Designing a minibinder against a DUF3052 domain-containing protein

The target is a DUF3052 domain-containing protein from Balneolaceae.

Target sequence: MGLFNAPDNVLDLTGELPEDVAVIEELQGRQVDIILGFIENRNMLETHLPVLRRALDDEGALWVAYYKGSASIDTDINRDSIHDYAKSIDLKGVAMVSIDENWSGFRFKKV

Starting binder sequence: LLERYAEAFRELIRRNGLSPEGVSVRVVRRGDETVVNIVIPRGADYRRHIFPAVLFKERFPELRLRFNLRFAQ

Backbone model:
């Protein structure tokens, strides 16, 4: 995987990572321009978002893919709770797109 | 204009190491919204195909976008 405008600075974290150690090792020493993380529940949100923020370049984009409120999927997070948590760790929500009937992407930047 | 967007999306698929074989991309305008319809073959990695959508929004940040990703059939 590569960044189309800055090669090696794009991280695609498809699916659930097996453990926090793997995420930390993958991100160690990096300044990543675009990150996509799949966040399915509150535990994943609190575990992964701070690590992803630290790896993000100051001008970078952190995308959170999450289950829509309209999806028939049981989860303990939603758009508003993700937004509130991100704000609490100095991330600003700046865009949102619909991916399909179940998934949305929420774009954040560092503040 | 719309075909240029469809080609741009297909290029993002290729550059992200994904196979364009069996992938259909159709872009339509609905009011001020640009809708990108993506159909991928059954057995393809669904979540990995969300990444080209993210990259597409990054490339065209001023577009009001909606994606519609689904498996064939």
């Amino acid at each position: 995987m590569g960044l189309f405008n800055a090669p090696d600075n794009v991280l695609d974290l498809t699916g659930e990572l097996p453990e926090d150690v793997a995420v930390i090792e993958e991100l160690q020493g990096r300044q990543v321009d675009i990150i996509l993380g799949f966040i399915e529940n509150r535990n994943m949100l609190e575990t992964h978002l701070p690590v992803l923020r630290r790896a993000l370049d100051d001008e970078g984009a952190l995308w959170v893919a999450y289950y829509k409120g309209s999806a028939s999927i049981d989860t303990d997070i939603n758009r508003d709770s993700i937004h509130d948590y991100a704000k609490s760790i100095d991330l600003k929500g700046v865009a949102m797109v619909s991916i399909d009937e179940n998934w949305s992407g929420f774009r954040f930047k560092k503040v | 204009l719309l075909e240029r967007y469809a080609e741009a999306f297909r290029e993002l698929i290729r550059r992200n190491g994904l196979s364009p074989e069996g992938v259909s991309v159709r872009v339509v305008r609905r009011g001020d919204e640009t809708v990108v319809n993506i159909v991928i073959p059954r057995g393809a990695d669904y979540r990995r195909h969300i990444f080209p959508a993210v990259l597409f929004k990054e490339r065209f940040p001023e577009l009001r976008l909606r994606f519609n990703l689904r498996f064939a059939q």

Every structure here is computed, and every statement about binding is inferred from those structures, with nothing measured.

Q: Is predicted binding to the target preserved in the binder variant p.Asp45Asn + p.Tyr46Phe?

A: Preserved and improved. Position 46, in the binder's second helix, still packs against the target's Asp100, but without its hydroxyl it loses the hydrogen bond to that residue. Loop position 45 sheds a negative charge and has no steady target contact either way. The contacts do not explain the gain. This design becomes the parent sequence.

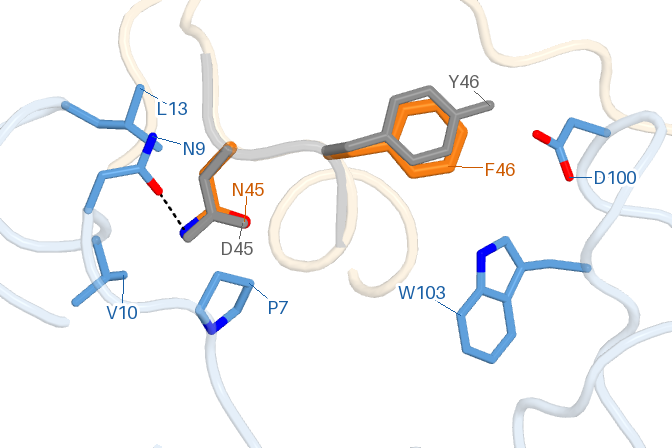
p.Tyr46Phe + p.Asp45Asn near target Asp100 and Trp103, with the old binder laid onto the new pose, old side chains gray, new ones orange and target residues blue. Throughout, dashed lines are the polar contacts of just the one model drawn; some don't hold up in repeat predictions, and the text doesn't count them.

Q: Is predicted binding diminished by p.Gly43Thr + p.Phe51Val + p.Glu58Tyr?

A: Yes, greatly, and no reliable complex emerges. In the parent's second helix, Glu58 packs on the target's Ile34, hydrogen-bonds to its Trp63 and forms a salt bridge with its Arg107. Tyrosine cannot supply that charge. Valine also shortens Phe51, which rests on target Leu3 and Leu36, while loop residue Gly43 has no steady contact. Any of these mutations could contribute.

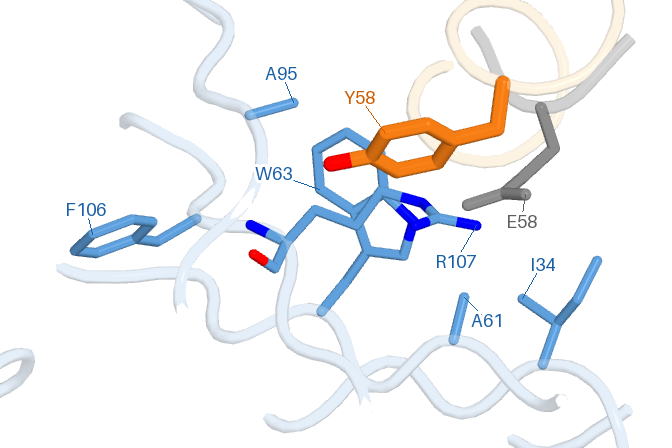
p.Glu58Tyr laid onto the parent's pose, by target Ile34, Trp63 and Arg107.

Q: Does p.Ala44Arg + p.Arg48Lys + p.Glu58Ser leave modelled binding better or worse than the parent's?

A: Much worse, with no dependable placement of the binder. The parent's Ala44 sits in a loop without steady contact, and its helical Arg48 only grazes target Pro7 and Leu13. Losing Glu58 is the likeliest cause, since serine is short and uncharged and cannot replace the salt bridge to target Arg107.

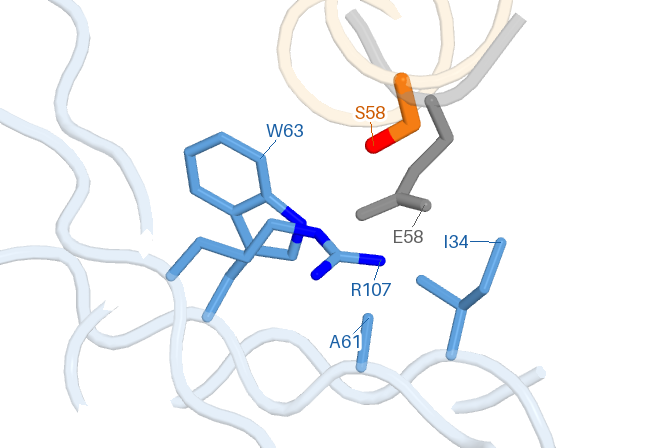
p.Glu58Ser laid onto the parent's pose, facing target Trp63 and Arg107.

Q: A colleague expects p.Asn45Trp + p.Leu65Asn to bind more poorly than the parent. Do the predictions agree?

A: Yes, by a wide margin, and the binding mode becomes uncertain. The parent's contacts explain little: Asn45 has no steady partner, and Leu65, in the third strand, just brushes target Val97. A bulky loop residue or a polar replacement for leucine might disturb the binder's own fold.

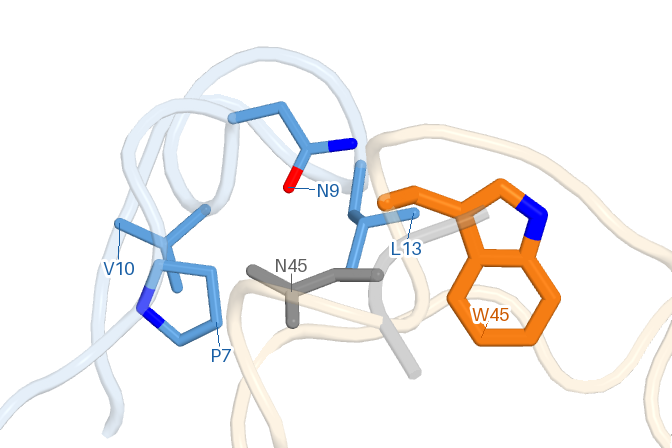
p.Asn45Trp laid onto the parent's pose, near target Pro7, Asn9, Val10 and Leu13.

Q: In what direction, if any, would p.Leu55Lys + p.Glu58Leu move predicted binding?

A: Sharply downward, leaving no trustworthy pose. Both helix residues pack on target Ile34 in the parent. Lysine brings a charge to that hydrophobic contact, while leucine at 58 can form neither the hydrogen bond to target Trp63 nor the salt bridge to target Arg107. Both seem poorly matched to this patch.

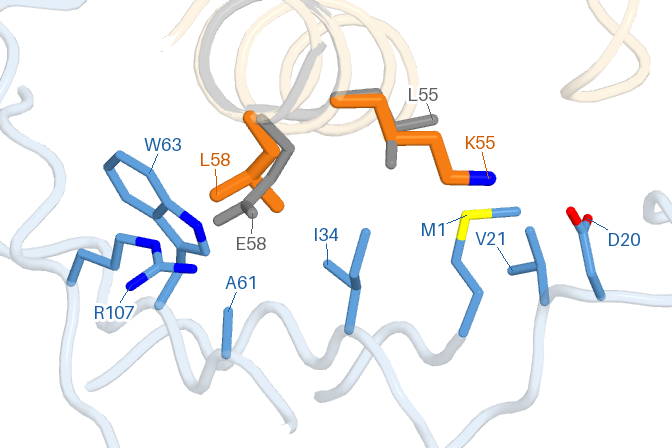
p.Glu58Leu + p.Leu55Lys laid onto the parent's pose, around target Ile34, Trp63 and Arg107.

Q: After p.Ala44Val + p.His49Phe, how well is the binder expected to bind?

A: Probably far less well, as it can no longer be placed with confidence. Neither Ala44 in the loop nor His49 in the helix steadily touches the target in the parent, so the contacts offer no explanation. The larger hydrophobic side chains may alter how the helix sits within the binder.

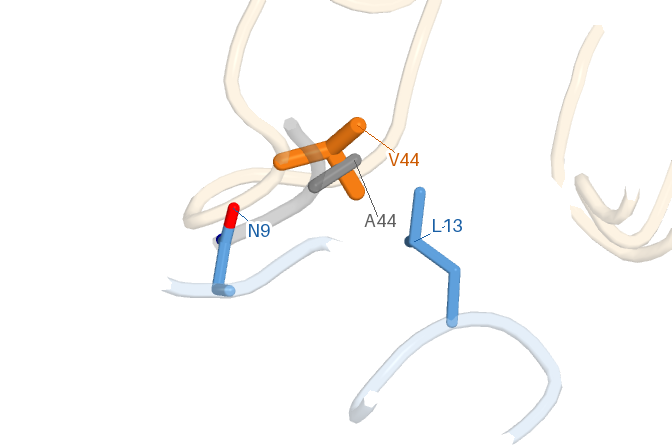
p.Ala44Val laid onto the parent's pose, near target Asn9 and Leu13.

Q: Is modelled binding preserved with p.Arg47Tyr + p.Ile50Thr?

A: No, it is severely reduced, and no convincing complex forms. The parent's Arg47 lies against target Phe38 and Trp103 and pairs with target Glu40. A helical turn later, Ile50 packs among target Leu36, Phe38, Ile99 and Trp103. Tyrosine removes the positive charge and threonine puts a hydroxyl into a hydrophobic cluster, so either could be costly.

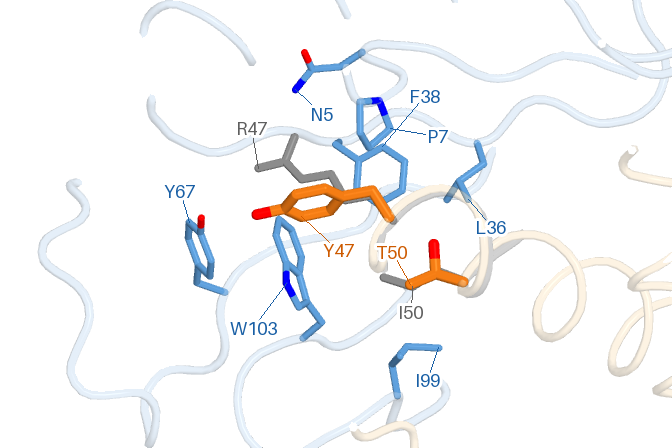
p.Arg47Tyr + p.Ile50Thr laid onto the parent's pose, by target Leu36, Phe38, Ile99 and Trp103.

Q: Does p.Leu55Ala + p.Leu65Phe diminish computed binding?

A: Yes, heavily, and the pose is unresolved. Alanine is probably too short to maintain the packing of Leu55 on target Ile34. Phenylalanine adds bulk at strand position 65, where leucine hardly reaches target Val97. The two effects cannot be separated.

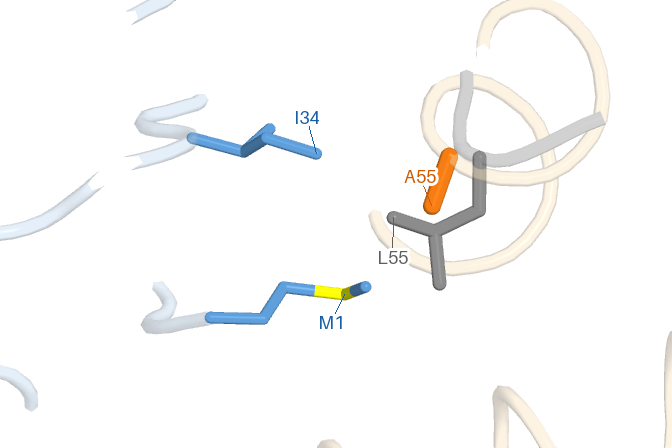
p.Leu55Ala beside target Met1 and Ile34.

Q: Is p.Arg48Gln + p.Leu55Met + p.Phe67Tyr predicted to bind better or worse than the parent?

A: Far worse, with no reliable docking. In the parent's third strand, Phe67 packs on target Val97 and Ile99 and makes a backbone hydrogen bond with target Ser98. An added hydroxyl may fit badly there. However, methionine also reshapes the contact with target Ile34, and glutamine removes the charge of the peripheral Arg48.

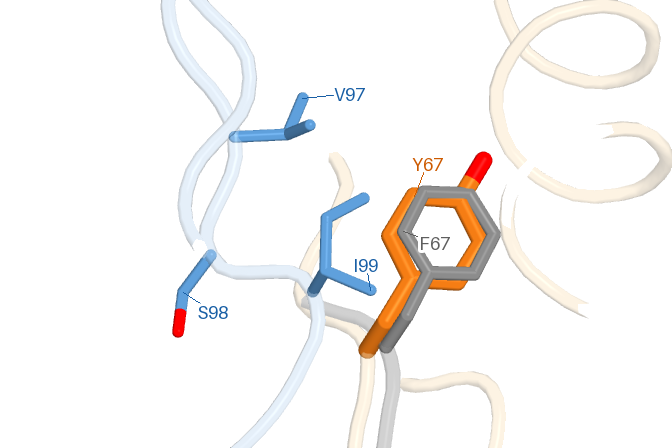
p.Phe67Tyr beside target Val97, Ser98 and Ile99.

Q: Is a colleague right to expect poorer binding from p.Phe46Tyr + p.Pro52Val + p.Lys57Arg?

A: No, it is predicted to bind more strongly. Tyr46 regains its hydrogen bond to target Asp100. Arg57 keeps lysine's packing on target Trp63, loses that on Val97 and lies near the like charge of target Arg107. The pose shifts, and the binder's Leu69 stops packing on target Ile99. Position 52 has no steady contact before or after, but replacing a proline may steady the second helix. No single mutation can be credited, and all are carried into the new parent sequence.

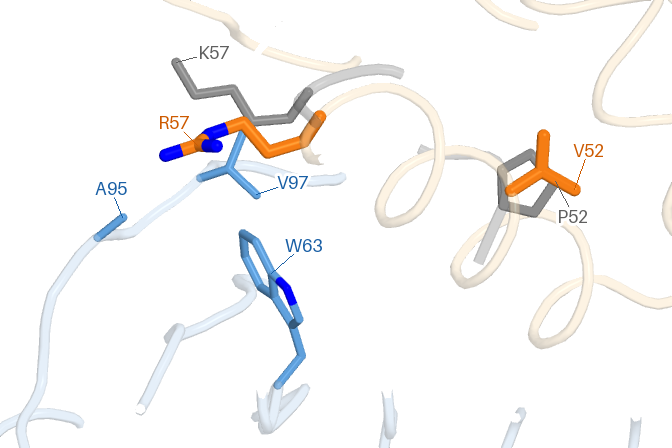
p.Lys57Arg + p.Pro52Val, with target Trp63, Ala95 and Val97.

Q: Which way, if any, does p.Arg59Phe + p.Phe67Ile move modelled binding?

A: Steeply downward. Ile67 retains the backbone bond to target Ser98 and the packing on Ile99 but loses Val97, which the binder's Arg57 now touches. Helix position 59 has no steady contact with either side chain. The phenyl ring may fill this site better than a branched chain, though the mutation at 59 could also matter.

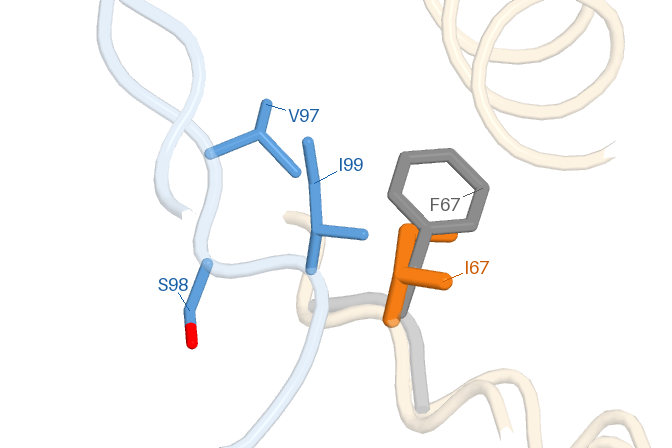
p.Phe67Ile against target Val97, Ser98 and Ile99.

Q: How well is the binder predicted to bind after p.Phe51Leu + p.Arg57Lys?

A: Probably about as well as before, in a shifted pose. Leucine packs on target Leu36 as phenylalanine did, suggesting that position 51 need not be aromatic. Lys57 keeps target Trp63, regains Val97 and is no longer close to Arg107. The parent is retained.

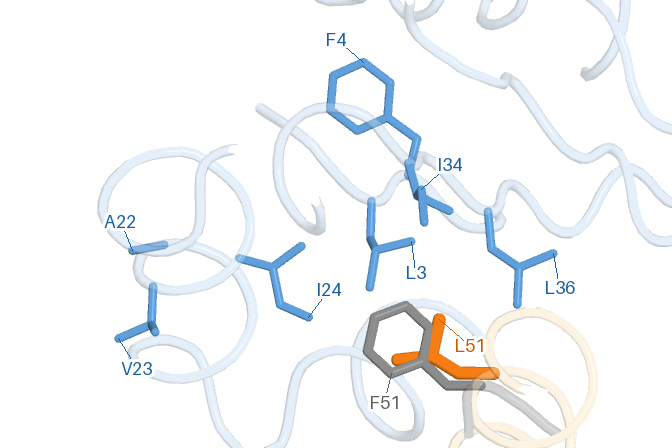
p.Phe51Leu near target Leu3, Ile34 and Leu36.

Q: Does predicted binding survive p.Glu58Val + p.Phe67Tyr?

A: No, it falls drastically, and the model finds no secure pose. Valine cannot reproduce the polar bonds from Glu58 to target Trp63 and Arg107, and tyrosine again brings a hydroxyl toward target Val97 and Ile99. Both positions have featured in earlier losses, but never alone.

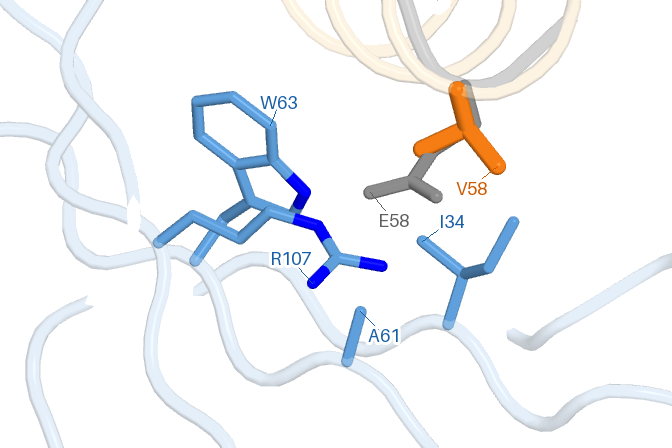
p.Glu58Val laid onto the parent's pose, by target Ile34, Trp63 and Arg107.

Q: Is computed binding diminished in the p.Asn16Tyr + p.Arg59Gly + p.Leu65Tyr variant?

A: Yes, greatly. In the first helix, Asn16 only skims target Phe4 and Asn5, whereas Tyr16 packs on target Pro18 and Val21. The pose shifts, with the binder's Arg15 pairing with target Asp20 and its Phe51 reaching Val21. Tyr65 loses the faint contact with target Val97, and Gly59, still without a partner, may loosen the helix. The new contacts evidently do not make up for the disruption.

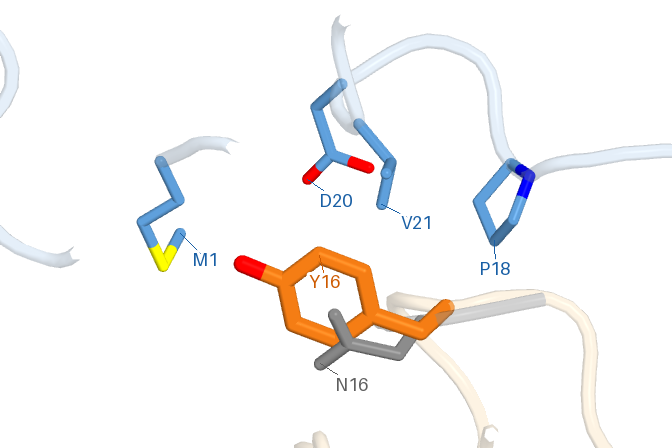
p.Asn16Tyr by target Pro18, Asp20 and Val21, with the old binder laid onto the new pose.

Q: Does p.Leu55Asn + p.Glu58His + p.Asn68Val make predicted binding better or worse?

A: Much worse, and the pose moves. His58 packs on target Ile34, Trp63 and Arg107 and keeps the hydrogen bond to Trp63, but the salt bridge is gone. Asn55 scarcely reaches target Ile34, and strand position 68 only grazes target Ile99 before and after. The hydrogen bond therefore seems insufficient once the negative charge and the leucine packing are lost.

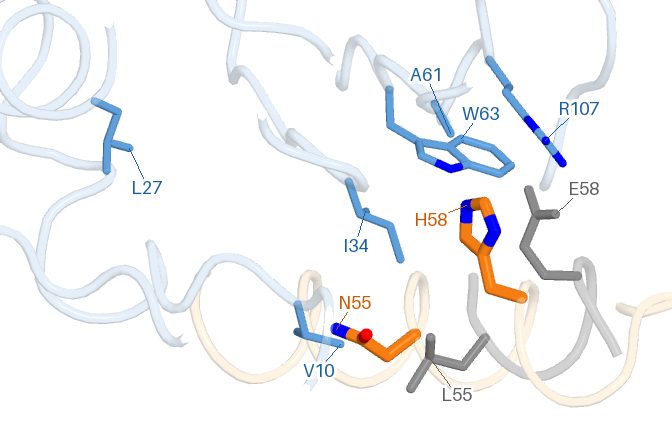
p.Glu58His + p.Leu55Asn around target Ile34, Trp63 and Arg107.

Q: My colleague thinks p.Leu1Ser + p.Val54Phe binds more poorly than the parent. What does the modelling say?

A: It agrees with your colleague. Val54, in the second helix, packs on target Leu36 and Trp63. Phenylalanine keeps both and also reaches target Ala65, Val97, Ile99 and Gly105, while the binder's Leu69 regains packing on Ile99. Terminal position 1 has no steady contact in either form. The added contacts do not explain the decline, although the ring may crowd a site that valine already suits.

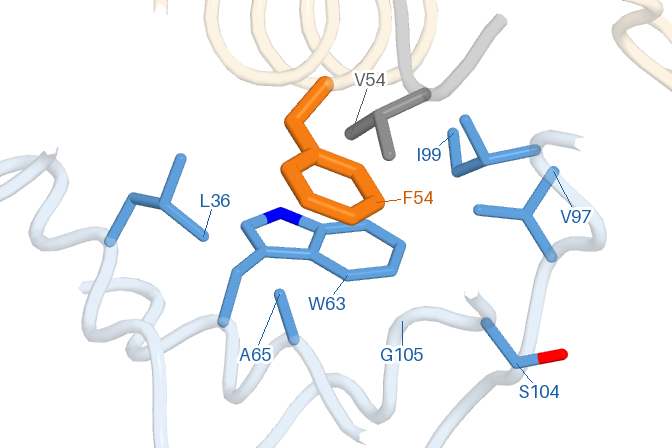
p.Val54Phe among target Leu36, Trp63, Ala65, Val97, Ile99 and Gly105.

Q: In what direction, if any, is p.Arg47Ile + p.Arg48Trp expected to move binding?

A: Far downward, with no credible pose. Isoleucine cannot match the way Arg47 both packs on target Phe38 and Trp103 and pairs with Glu40. As with tyrosine earlier, the missing charge is a plausible cause. Tryptophan also adds bulk at 48, which has no steady contact in this parent.

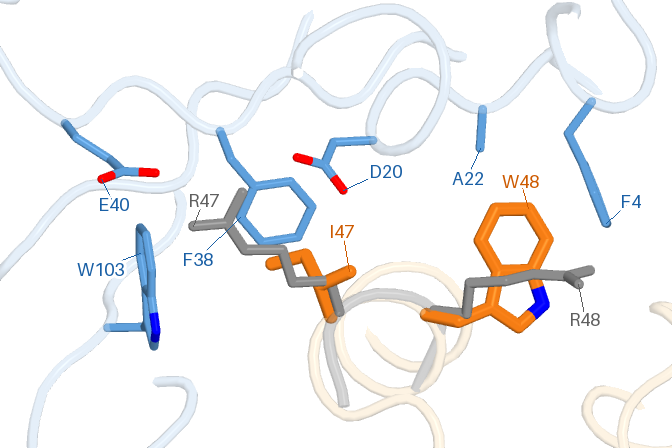
p.Arg47Ile + p.Arg48Trp laid onto the parent's pose, near target Phe38, Glu40 and Trp103.

Q: After p.Ile50Val + p.Arg66Leu, how strong is modelled binding?

A: Probably much as before. Val50 keeps target Phe38 and Ile99 but loses Trp103, which the binder's Arg47 also leaves and its Tyr46 picks up. In the third strand, Leu66 only brushes target Ser98, where arginine packed. Position 50 seems to tolerate a smaller side chain that stays hydrophobic. The parent is kept.

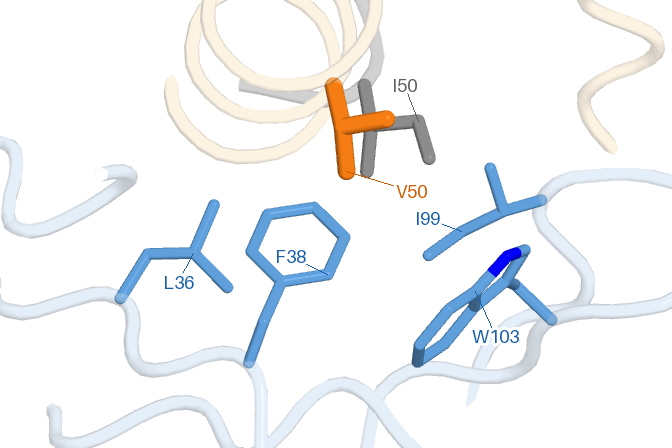
p.Ile50Val with target Leu36, Phe38, Ile99 and Trp103.

Q: Is predicted binding preserved with p.Ser24Asp + p.Arg57His?

A: Yes, essentially preserved, though the pose shifts. His57 packs on target Trp63 and Val97, without arginine's like charge beside target Arg107. Position 24, in the first strand, has no steady contact either way. As with lysine, this suggests that packing on Trp63 matters more than which residue provides it. The parent stands.

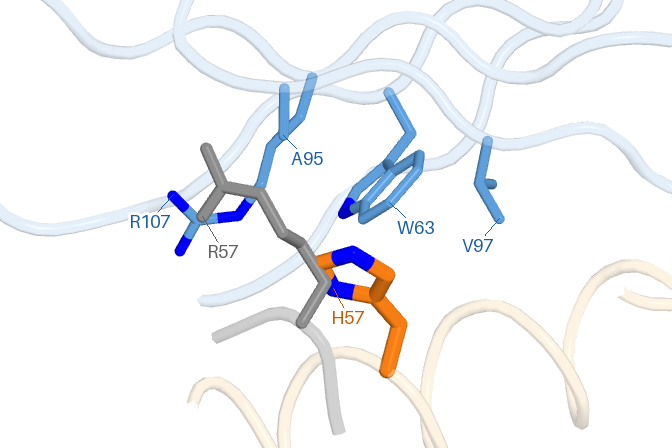
p.Arg57His near target Trp63, Val97 and Arg107.

The best design overall is p.Asp45Asn + p.Pro52Val + p.Lys57Arg, with Tyr46 restored. It has a confidently modelled interface and is predicted to bind far better than the starting binder.

Final binder sequence: LLERYAEAFRELIRRNGLSPEGVSVRVVRRGDETVVNIVIPRGANYRRHIFVAVLFRERFPELRLRFNLRFAQ

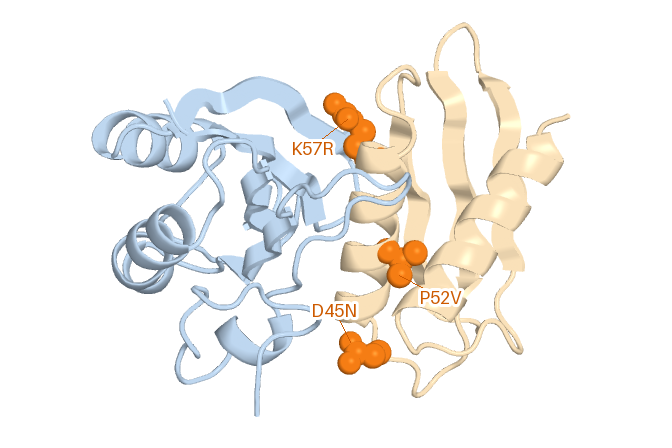
The whole final complex, with the target pale blue, the binder pale orange and side chains that differ from the start as orange spheres.

The predictions favor a binder that lays a helix across the target's hydrophobic strands, with a salt bridge near each end: Arg47 to target Glu40, and Glu58 to target Arg107, backed by a hydrogen bond to Trp63. Between them, they favor isoleucine or valine at 50 against target Phe38 and Ile99, phenylalanine or leucine at 51 on Leu36, a compact valine at 54 on Leu36 and Trp63, and leucine at 55 on Ile34. Arginine, lysine or histidine can serve at 57 against target Trp63.

Alongside the helix, the binder's Phe67 covers target Val97 and Ile99, and the backbones of residues 67 and 69 bond to target Ser98 and Ile99. Tyr46 meets target Asp100, although phenylalanine also appears workable. Asn45 and Val52 accompany the predicted gains without steadily touching the target.

The predictions argue against removing either salt bridge, replacing Leu55, Leu65 or Phe67, making position 50 polar, or enlarging 44 or 54. Since every design combines mutations, these remain inferences about individual positions, and extra contacts alone are no guide to stronger predicted binding.